Researcher: What makes this site hard to bind, chemically?

Modeller: It asks for two kinds of chemistry at once. The target is a heavy metal-binding domain-containing protein from Betaproteobacteria, and the sequence shown may be only one of its domains. Part of the site is a greasy patch of aromatic rings, which rewards close-fitting hydrophobic side chains. Around it run strands rich in serine, threonine and glutamine, whose polar groups want hydrogen-bonding partners, and a lysine adds positive charge. A binder has to cover the rings without leaving the polar groups unsatisfied. Everything said here about structure or binding is a computed prediction, not a laboratory measurement.

Researcher: Which sequences do we start from?

Modeller: The target chain is: MLLITTPALPEGLVVKKAWSLVSVTQAIQISRKTVAQSLGGLFTGTNDRDEFKEALRDLAAKAPAQANAITGIQSSSTSQQFANGTFLYLTLIGTPVFYEERKE

The starting binder, a minibinder and the first parent, is: SEAERELRRFIRELRREGIKADVDLENREIIFPDPEDARKAIRIFQRFLREAFEKYRQEGGELPIILEGPVMPDPETGYPKMKFEQRPLPKPNQ

Structure prediction before any mutation:
Amino acid sequence: MLLITTPALPEGLVVKKAWSLVSVTQAIQISRKTVAQSLGGLFTGTNDRDEFKEALRDLAAKAPAQANAITGIQSSSTSQQFANGTFLYLTLIGTPVFYEERKE
Amino acid sequence: SEAERELRRFIRELRREGIKADVDLENREIIFPDPEDARKAIRIFQRFLREAFEKYRQEGGELPIILEGPVMPDPETGYPKMKFEQRPLPKPNQ
């Protein structure tokens, strides 16, 4: 599944169907070092942390079976320290679509 | 239950904001015929979580539970549907 932060698909791809929206919120236990990387690497695949990949996987799992992309992905997050750990609360939201290659 | 109490409180917040929603308390589901109302509801839910977690932090406690409200298109109507869920915390890093 194609996951992108832009509302538009790459050139040559055409949206044939769009659904309303998908969203997830996850609490992710984190270390201090990964906070600086985490949001910047979430969509480029440069973050090795399985927890952030899991959040994107969970978002994709909420999409209809026919969808082959989620466009316009936005994220918001906050972190807080508790006695049982430091947590990042990550919300992802996006628009599931079905696209095809443009015909001549 | 705690989840049901939190859900009813969340529904009151939605009504205060003028959001139209079809509520199924038994299944803890909320359907939004207008996707913009679903986006507002997600923002309200984020505020709701932040306030609850700040209360536990101020009391010096542990984060006791994870509240989740994933949103997906309802298979029957196509409207956004929020499922109000409560999950136990993952254990501290071992």
């Amino acid at each position: 599944m194609l996951l992108i932060t832009t509302p538009a698909l790459p050139e040559g791809l055409v949206v044939k169907k769009a659904w309303s929206l998908v969203s997830v919120t996850q609490a992710i236990q984190i270390s201090r070092k990964t906070v600086a990387q985490s949001l910047g690497g979430l969509f480029t695949g440069t973050n090795d942390r399985d927890e952030f990949k899991e959040a994107l996987r969970d978002l994709a799992a909420k999409a209809p079976a026919q969808a082959n992309a989620i466009t316009g992905i936005q994220s918001s997050s906050t972190s807080q320290q508790f006695a049982n750990g430091t947590f990042l609360y990550l919300t992802l939201i996006g628009t599931p679509v079905f696209y095809e290659e443009r015909k001549e | 239950s705690e989840a049901e109490r939190e859900l009813r409180r969340f529904i009151r917040e939605l009504r205060r904001e003028g959001i139209k929603a079809d509520v199924d308390l038994e299944n803890r589901e909320i359907i939004f015929p207008d996707p913009e109302d679903a986006r507002k509801a997600i923002r309200i839910f984020q505020r709701f979580l932040r306030e609850a977690f700040e209360k536990y932090r101020q009391e010096g406690g542990e984060l006791p539970i994870i509240l989740e409200g994933p949103v997906m298109p309802d298979p029957e109507t196509g409207y956004p549907k929020m499922k109000f869920e409560q999950r136990p915390l993952p254990k501290p890093n071992q």

Researcher: Begin on the binder's strand 3. Imagine a mutant that differs from the parent only by Met72Glu and Pro73Val. How does its affinity compare?

Modeller: Much lower predicted affinity, so the parent stays. In the parent, Met72 lies against the target's Lys62, and Pro73 sits against the target's Trp19 and Pro64. The model can't place the mutant reliably, so no new contacts can be read. Glutamate's charge might seem to suit Lys62, but any such benefit doesn't rescue the pair. The two effects can't be separated here.

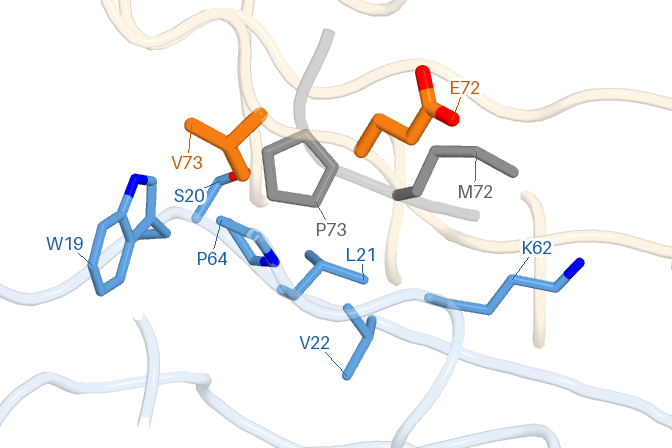
Pro73Val and Met72Glu laid onto the parent's pose, with old side chains gray, new ones orange, and target residues Trp19, Ser20, Leu21, Val22, Lys62 and Pro64 blue. Here and below, any dashes link polar atoms that lie close in one sampled model; a bond that most other predictions lack is treated as absent in the text.

Researcher: Does Ala38Pro, in helix 2, improve binding?

Modeller: No, the prediction is much worse, and the parent is kept. Ala38 only grazes the target's Leu21, so little direct contact is at stake. The likelier problem is the helix itself: proline fits poorly inside one, and the mutant has no dependable predicted placement.

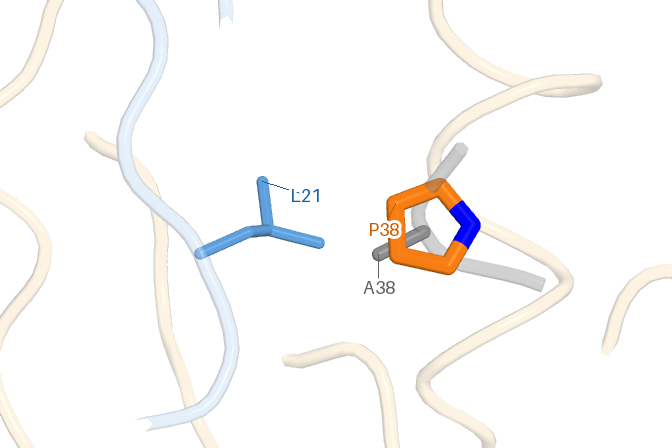
Ala38Pro laid onto the parent's pose, with the target's Leu21.

Researcher: Would you expect Glu62His, in a loop, to loosen the binder's hold?

Modeller: Yes, the hold is predicted to loosen greatly, and the parent is unchanged. Glu62 rests against the target's Asn84. Histidine can still be polar, but it lacks glutamate's negative charge, which may matter here. The modelled complex is too uncertain to show what His62 would touch.

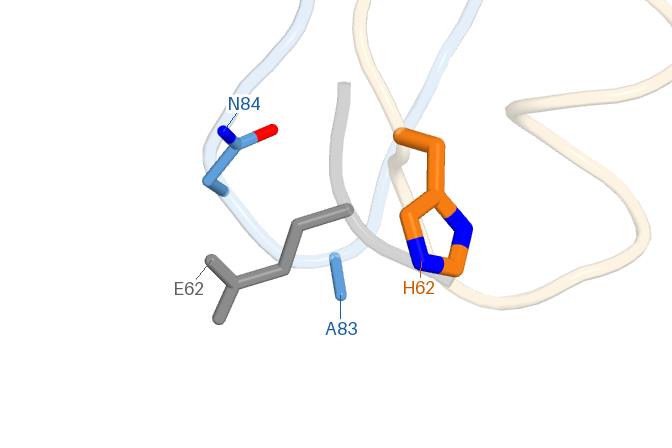
Glu62His laid onto the parent's pose, with the target's Ala83 and Asn84.

Researcher: Take Gln46His in helix 2 together with Val71Leu in strand 3. Is that mutant expected to keep, gain or lose binding?

Modeller: It is expected to lose binding, by a wide margin, so neither substitution is carried forward. Gln46 hydrogen-bonds to the target's Ser76 and Thr91. Val71 touches the target's Leu21 and Ser23, and its backbone pairs with that of Ser23. Histidine has a different shape and leucine is bulkier than valine, so either could disturb the fit. With no trustworthy pose, blame can't be assigned.

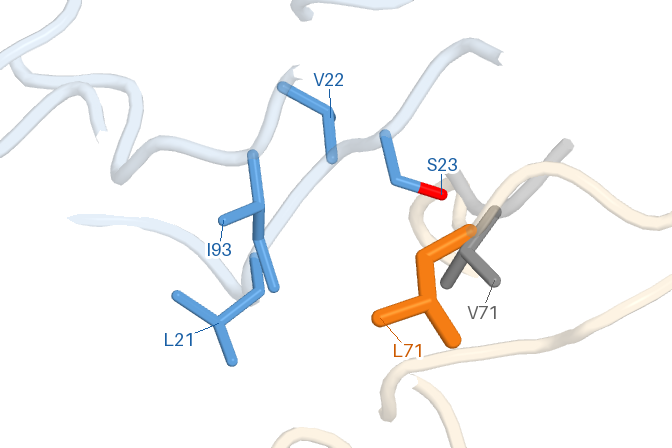
Val71Leu, with the target's Leu21, Val22, Ser23 and Ile93.

Researcher: Now strand 4. If Gly78Asn is the only change, how does affinity compare with the parent's?

Modeller: Far lower, by prediction, and the parent stands. Gly78 uses its backbone to hydrogen-bond with the target's Ser20. Asparagine adds a side chain where glycine has none, and that extra bulk may be unwelcome. The model no longer docks the binder with confidence.

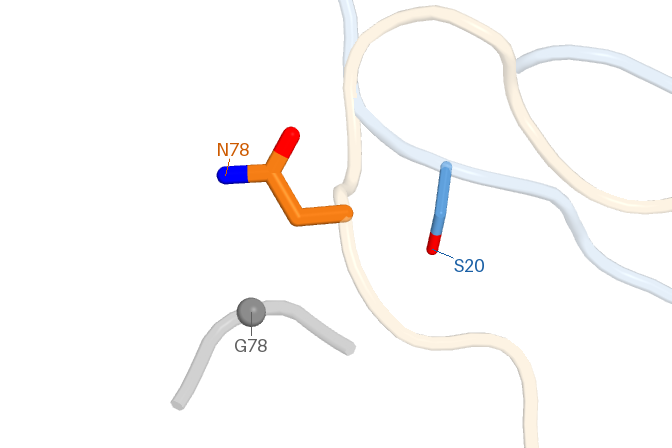
Gly78Asn laid onto the parent's pose, with the target's Ser20.

Researcher: Met72 again, but a gentler change: does Met72Leu improve binding?

Modeller: No, it is predicted to make binding much worse, and Met72 remains in the parent. Leucine is also hydrophobic, so greasiness alone isn't enough. Methionine's longer, unbranched side chain may suit the target's Lys62 better, a feature that glutamate lacked too. Again, no clear binding arrangement emerges.

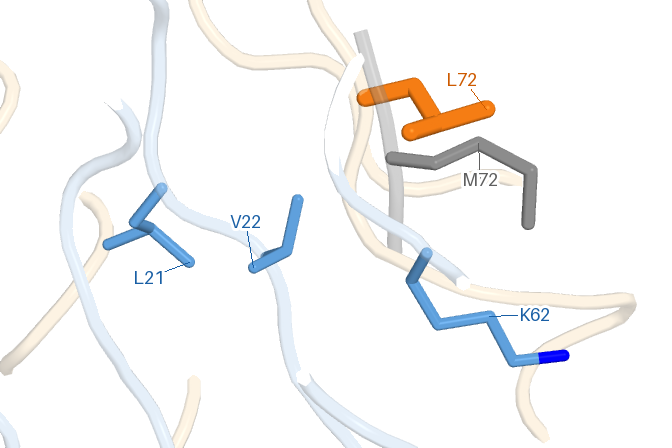
Met72Leu, with the target's Leu21, Val22 and Lys62.

Researcher: And Glu62Met? Does it loosen the hold?

Modeller: Yes, heavily, according to the prediction, so Glu62 stays. Methionine puts a greasy side chain near the target's polar Asn84. Like histidine, it removes the negative charge, and both mutants end without a credible predicted complex.

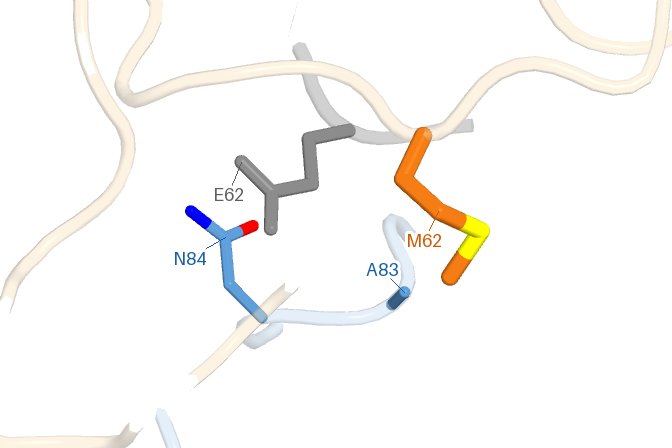
Glu62Met, with the target's Ala83 and Asn84.

Researcher: Tyr56Pro is another helix 2 substitution. Is binding kept, gained or lost?

Modeller: Most likely lost, with a large predicted drop, and the parent is retained. Tyr56 only brushes the target's Phe82. Proline removes that aromatic ring and probably disrupts the helix, as at position 38. The model finds no firm placement for the mutant.

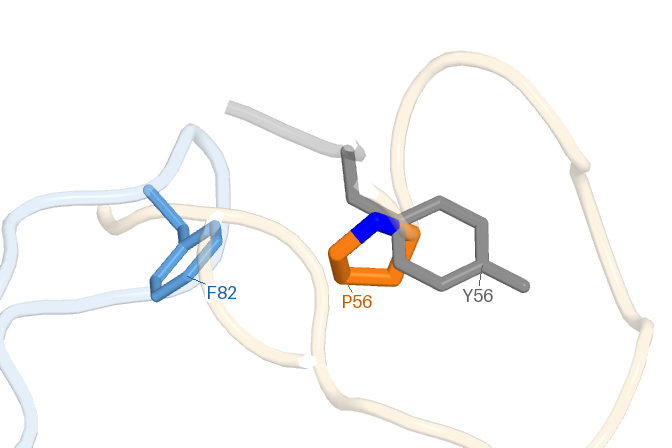
Tyr56Pro laid onto the parent's pose, with the target's Phe82.

Researcher: What if Pro73Leu is made alone? Higher affinity or lower?

Modeller: Much lower in the prediction, so Pro73 is kept. The parent's proline sits against the target's Trp19 and Pro64. Leucine is greasy but flexible, and lacks proline's compact ring, which may be what fits there. The mutant's position on the target is left unresolved.

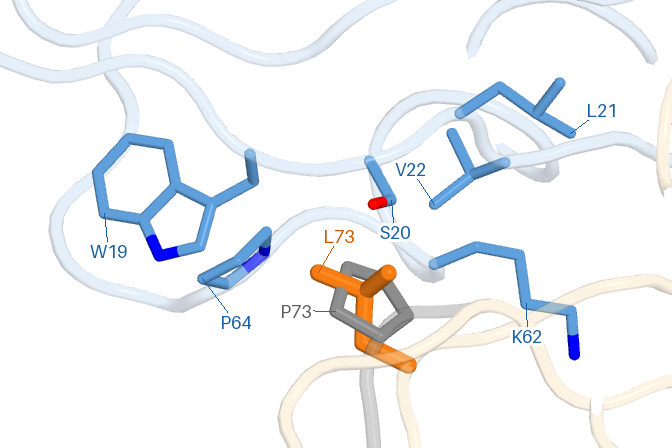
Pro73Leu, with the target's Trp19, Ser20, Leu21, Val22, Lys62 and Pro64.

Researcher: Next, Phe53Leu in helix 2 with Leu89Val in a loop. Does the pair improve binding?

Modeller: Yes, the predicted binding is better, and this mutant becomes the new parent. Leu53 keeps Phe53's contacts with the target's Phe82 and Tyr89, and Val89 still meets the target's Phe87. Arg57 gains contact with the target's Gln80. Against that, Gly78 loses its hydrogen bond to Ser20, and Pro92 leaves Asn84. Smaller hydrophobic side chains may fit the rings more comfortably, but the contacts don't settle it, and credit can't be divided.

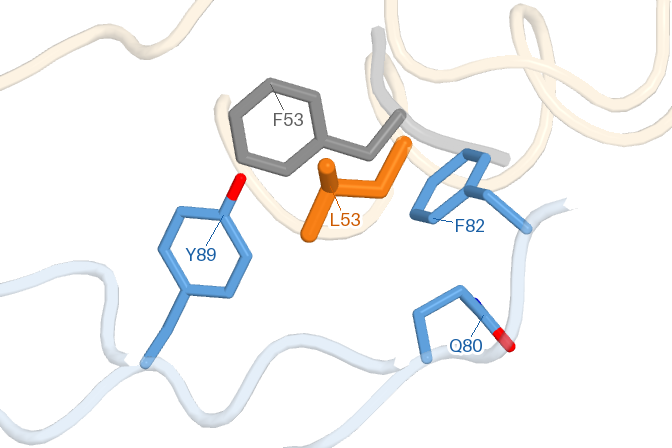
Phe53Leu, with the target's Gln80, Phe82 and Tyr89.

Researcher: On this new parent, does Pro35Asn in helix 2 loosen the hold?

Modeller: No, it is predicted to tighten it, and Asn35 joins the parent. Pro35 touches only the target's Ser20. Asn35 touches Ser20 and Leu21, and its side chain hydrogen-bonds to the backbone of Leu21. Gly78 also recovers its backbone hydrogen bond to Ser20, and Pro73 now reaches Ser20, though Pro80 gives up Leu21. A polar side chain plausibly suits this edge better than proline.

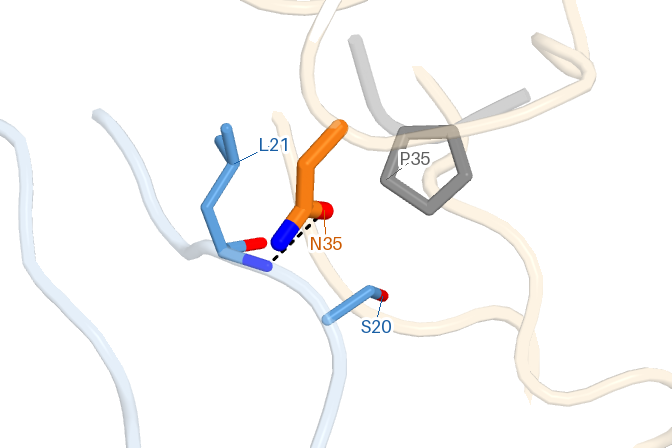
Pro35Asn, with the target's Ser20 and Leu21.

Researcher: The surroundings have changed, so try Pro73Leu again. Keep, gain or lose?

Modeller: Lose, and by a large predicted margin, so the parent keeps Pro73. This time a pose can be read, but it shifts. Pro73 touched the target's Trp19, Ser20 and Pro64, whereas Leu73 merely skims Ser20. Asn35 loses its contacts with Ser20 and Leu21, including the hydrogen bond. Arg39 gains hydrogen bonds to the target's Gln74 and Thr95, and Gln46 touches Ser76, without making up the loss. Proline's compact ring again looks the better fit.

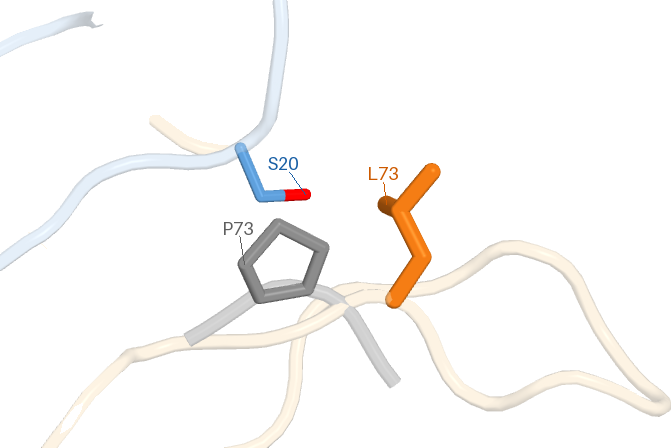
Pro73Leu, with the old binder laid onto the new pose and the target's Ser20.

Researcher: Consider Pro70Glu in strand 3 with Arg87Leu in strand 4. How does affinity compare?

Modeller: It is predicted to be far lower, and neither substitution is kept, despite some attractive new contacts. Glu70 forms a salt bridge with the target's Lys62 and also touches Val24, while Leu87 reaches Tyr89. Elsewhere, Leu53 leaves Phe82, Glu62 leaves Asn84, and Gly61 loses its backbone pairing with the target's Ala83. Those losses may outweigh the gains, but the contacts don't say which substitution is responsible.

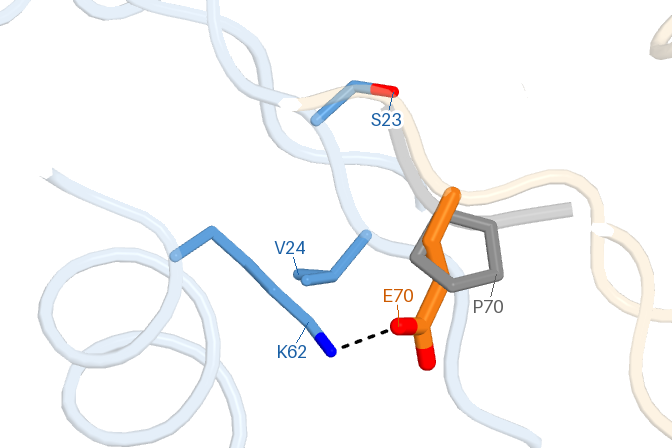
Pro70Glu, with the target's Ser23, Val24 and Lys62.

Researcher: Does combining Pro73Arg with Pro80Ala improve binding?

Modeller: No, the prediction is much worse, and both prolines stay in the parent. The pose moves. Arg73 barely meets the target's Ser20 and loses Trp19 and Pro64, while Ala80 has no steady contact where Pro80 touched Ser20. Asn35 now bonds to Ser20 but gives up Leu21, and Leu53 leaves Phe82. Arginine is long and charged, a poor stand-in for a compact ring, though the part played by Pro80Ala remains unknown.

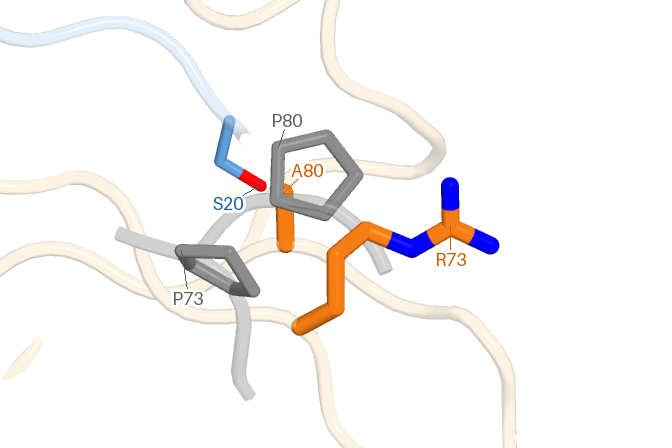
Pro73Arg and Pro80Ala, with the old binder laid onto the new pose and the target's Ser20.

Researcher: Near the end of the chain, does Asn93Asp loosen the hold?

Modeller: No, the predicted hold is about the same, and the parent isn't replaced. Asn93 hardly meets the target's Gln29, and Asp93 makes an equally faint contact with Ser31. With so little contact either way, the added charge seems to have little to act on.

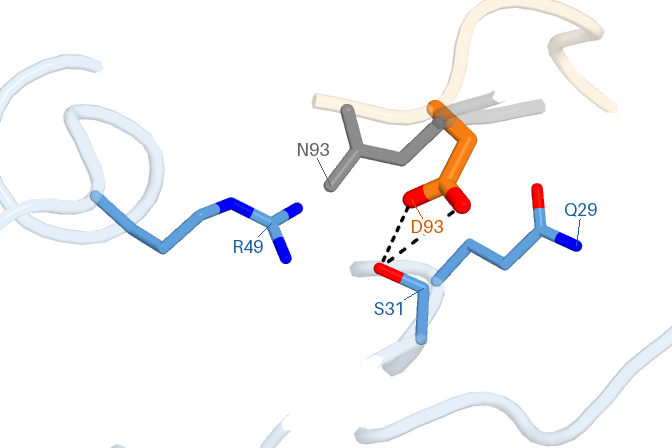
Asn93Asp, with the target's Gln29, Ser31 and Arg49.

Researcher: Leu49Arg, in helix 2: keep, gain or lose?

Modeller: A severe loss is predicted, so Leu49 remains. It lies against the target's Tyr89. Arginine replaces a greasy side chain with a longer, charged one, which probably suits this hydrophobic spot poorly. The mutant's predicted placement can't be relied on.

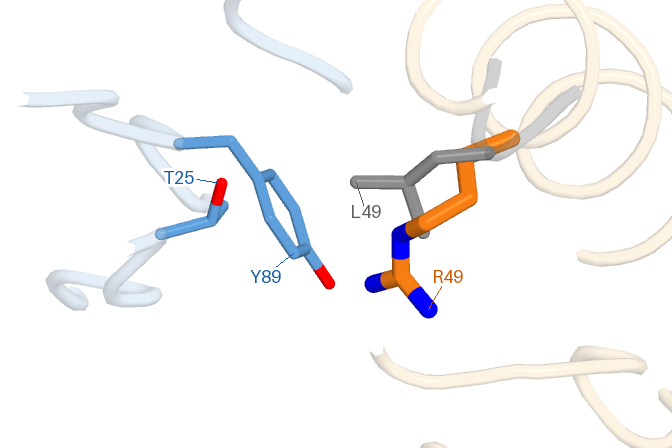
Leu49Arg laid onto the parent's pose, with the target's Thr25 and Tyr89.

Researcher: Return to position 70 with Pro70Ala alone. Higher affinity or lower?

Modeller: Higher, by prediction, and Ala70 enters the parent. Alanine keeps the contact with the target's Lys62. Nearby, Ile66 reaches Phe87, and Glu68 touches Gln26 while its side chain hydrogen-bonds to the backbone of Ala27. The smaller residue, free of proline's ring, may let the strand settle better.

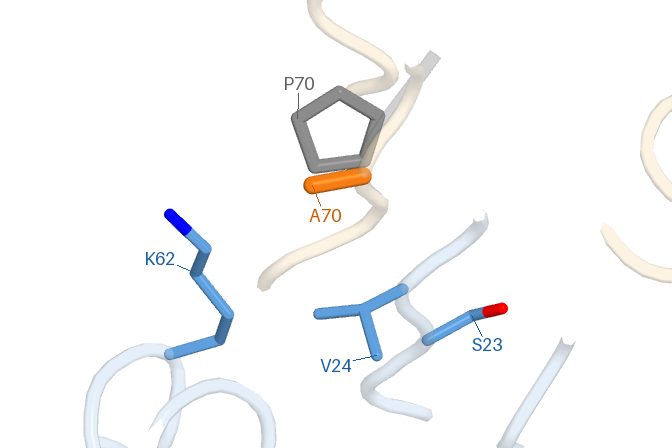
Pro70Ala, with the target's Ser23, Val24 and Lys62.

Researcher: Finally, does Asn35Gly with Val89Thr improve binding?

Modeller: No, it is predicted to be roughly neutral, so the parent holds. Gly35 only skirts the target's Ser20 and Leu21, losing the side-chain hydrogen bond. Thr89 gives up Phe87 but hydrogen-bonds to Asn84. Arg39 gains hydrogen bonds to the backbone of Ser20 and to Thr95, while Gln46 loses Thr91 and Gly78 loses Ser20. Gains and losses may roughly cancel.

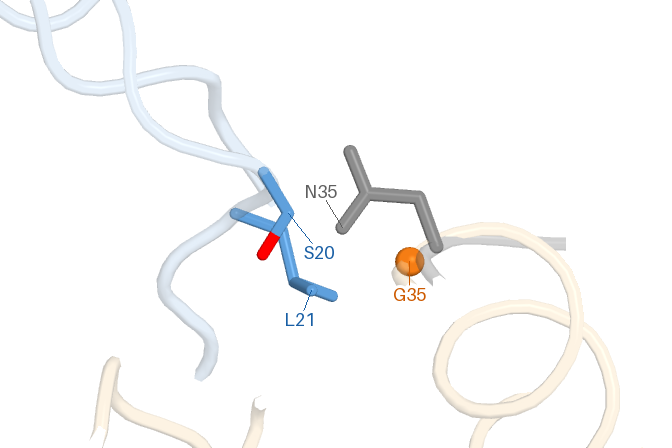
Asn35Gly, with the target's Ser20 and Leu21.

Researcher: Which design is best overall, then?

Modeller: The parent carrying Pro35Asn, Phe53Leu, Pro70Ala and Leu89Val. It is predicted to bind far better than the starting design, and its modelled interface is confident. Its sequence is: SEAERELRRFIRELRREGIKADVDLENREIIFPDNEDARKAIRIFQRFLREALEKYRQEGGELPIILEGAVMPDPETGYPKMKFEQRPVPKPNQ

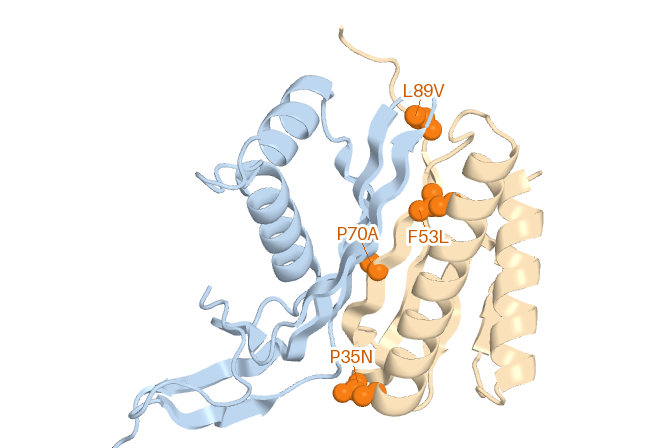
The whole final complex, with the target pale blue, the binder pale orange, and the side chains that differ from the start shown as orange spheres.

Researcher: So what does this target want from a binder?

Modeller: The predictions favor modest hydrophobic side chains over the target's Phe82, Phe87 and Tyr89. Leu49, Leu53, Leu63 and Val89 do this, and arginine at 49 is strongly disfavored. Position 89 may tolerate threonine, though that was seen only alongside Asn35Gly.

On strand 3, keep Met72 against Lys62 and Pro73 against Trp19 and Pro64. Every replacement tried at either position fares much worse, although some came with a partner. At 70, small alanine is favored. Glutamate's salt bridge didn't save its mutant, but Arg87Leu was present too.

Along the polar edge, Asn35 is favored over proline, and Gln46 makes hydrogen bonds worth preserving. Keep Gly78 free of a side chain, and keep the acid at Glu62, since neither histidine nor methionine replaces it well. Avoid proline within helix 2 at 38 or 56, even where direct contact is slight. Position 93 matters little, at least for asparagine versus aspartate.

The broader lesson is that one appealing new contact doesn't guarantee better predicted binding: the rest of the interface has to stay in place.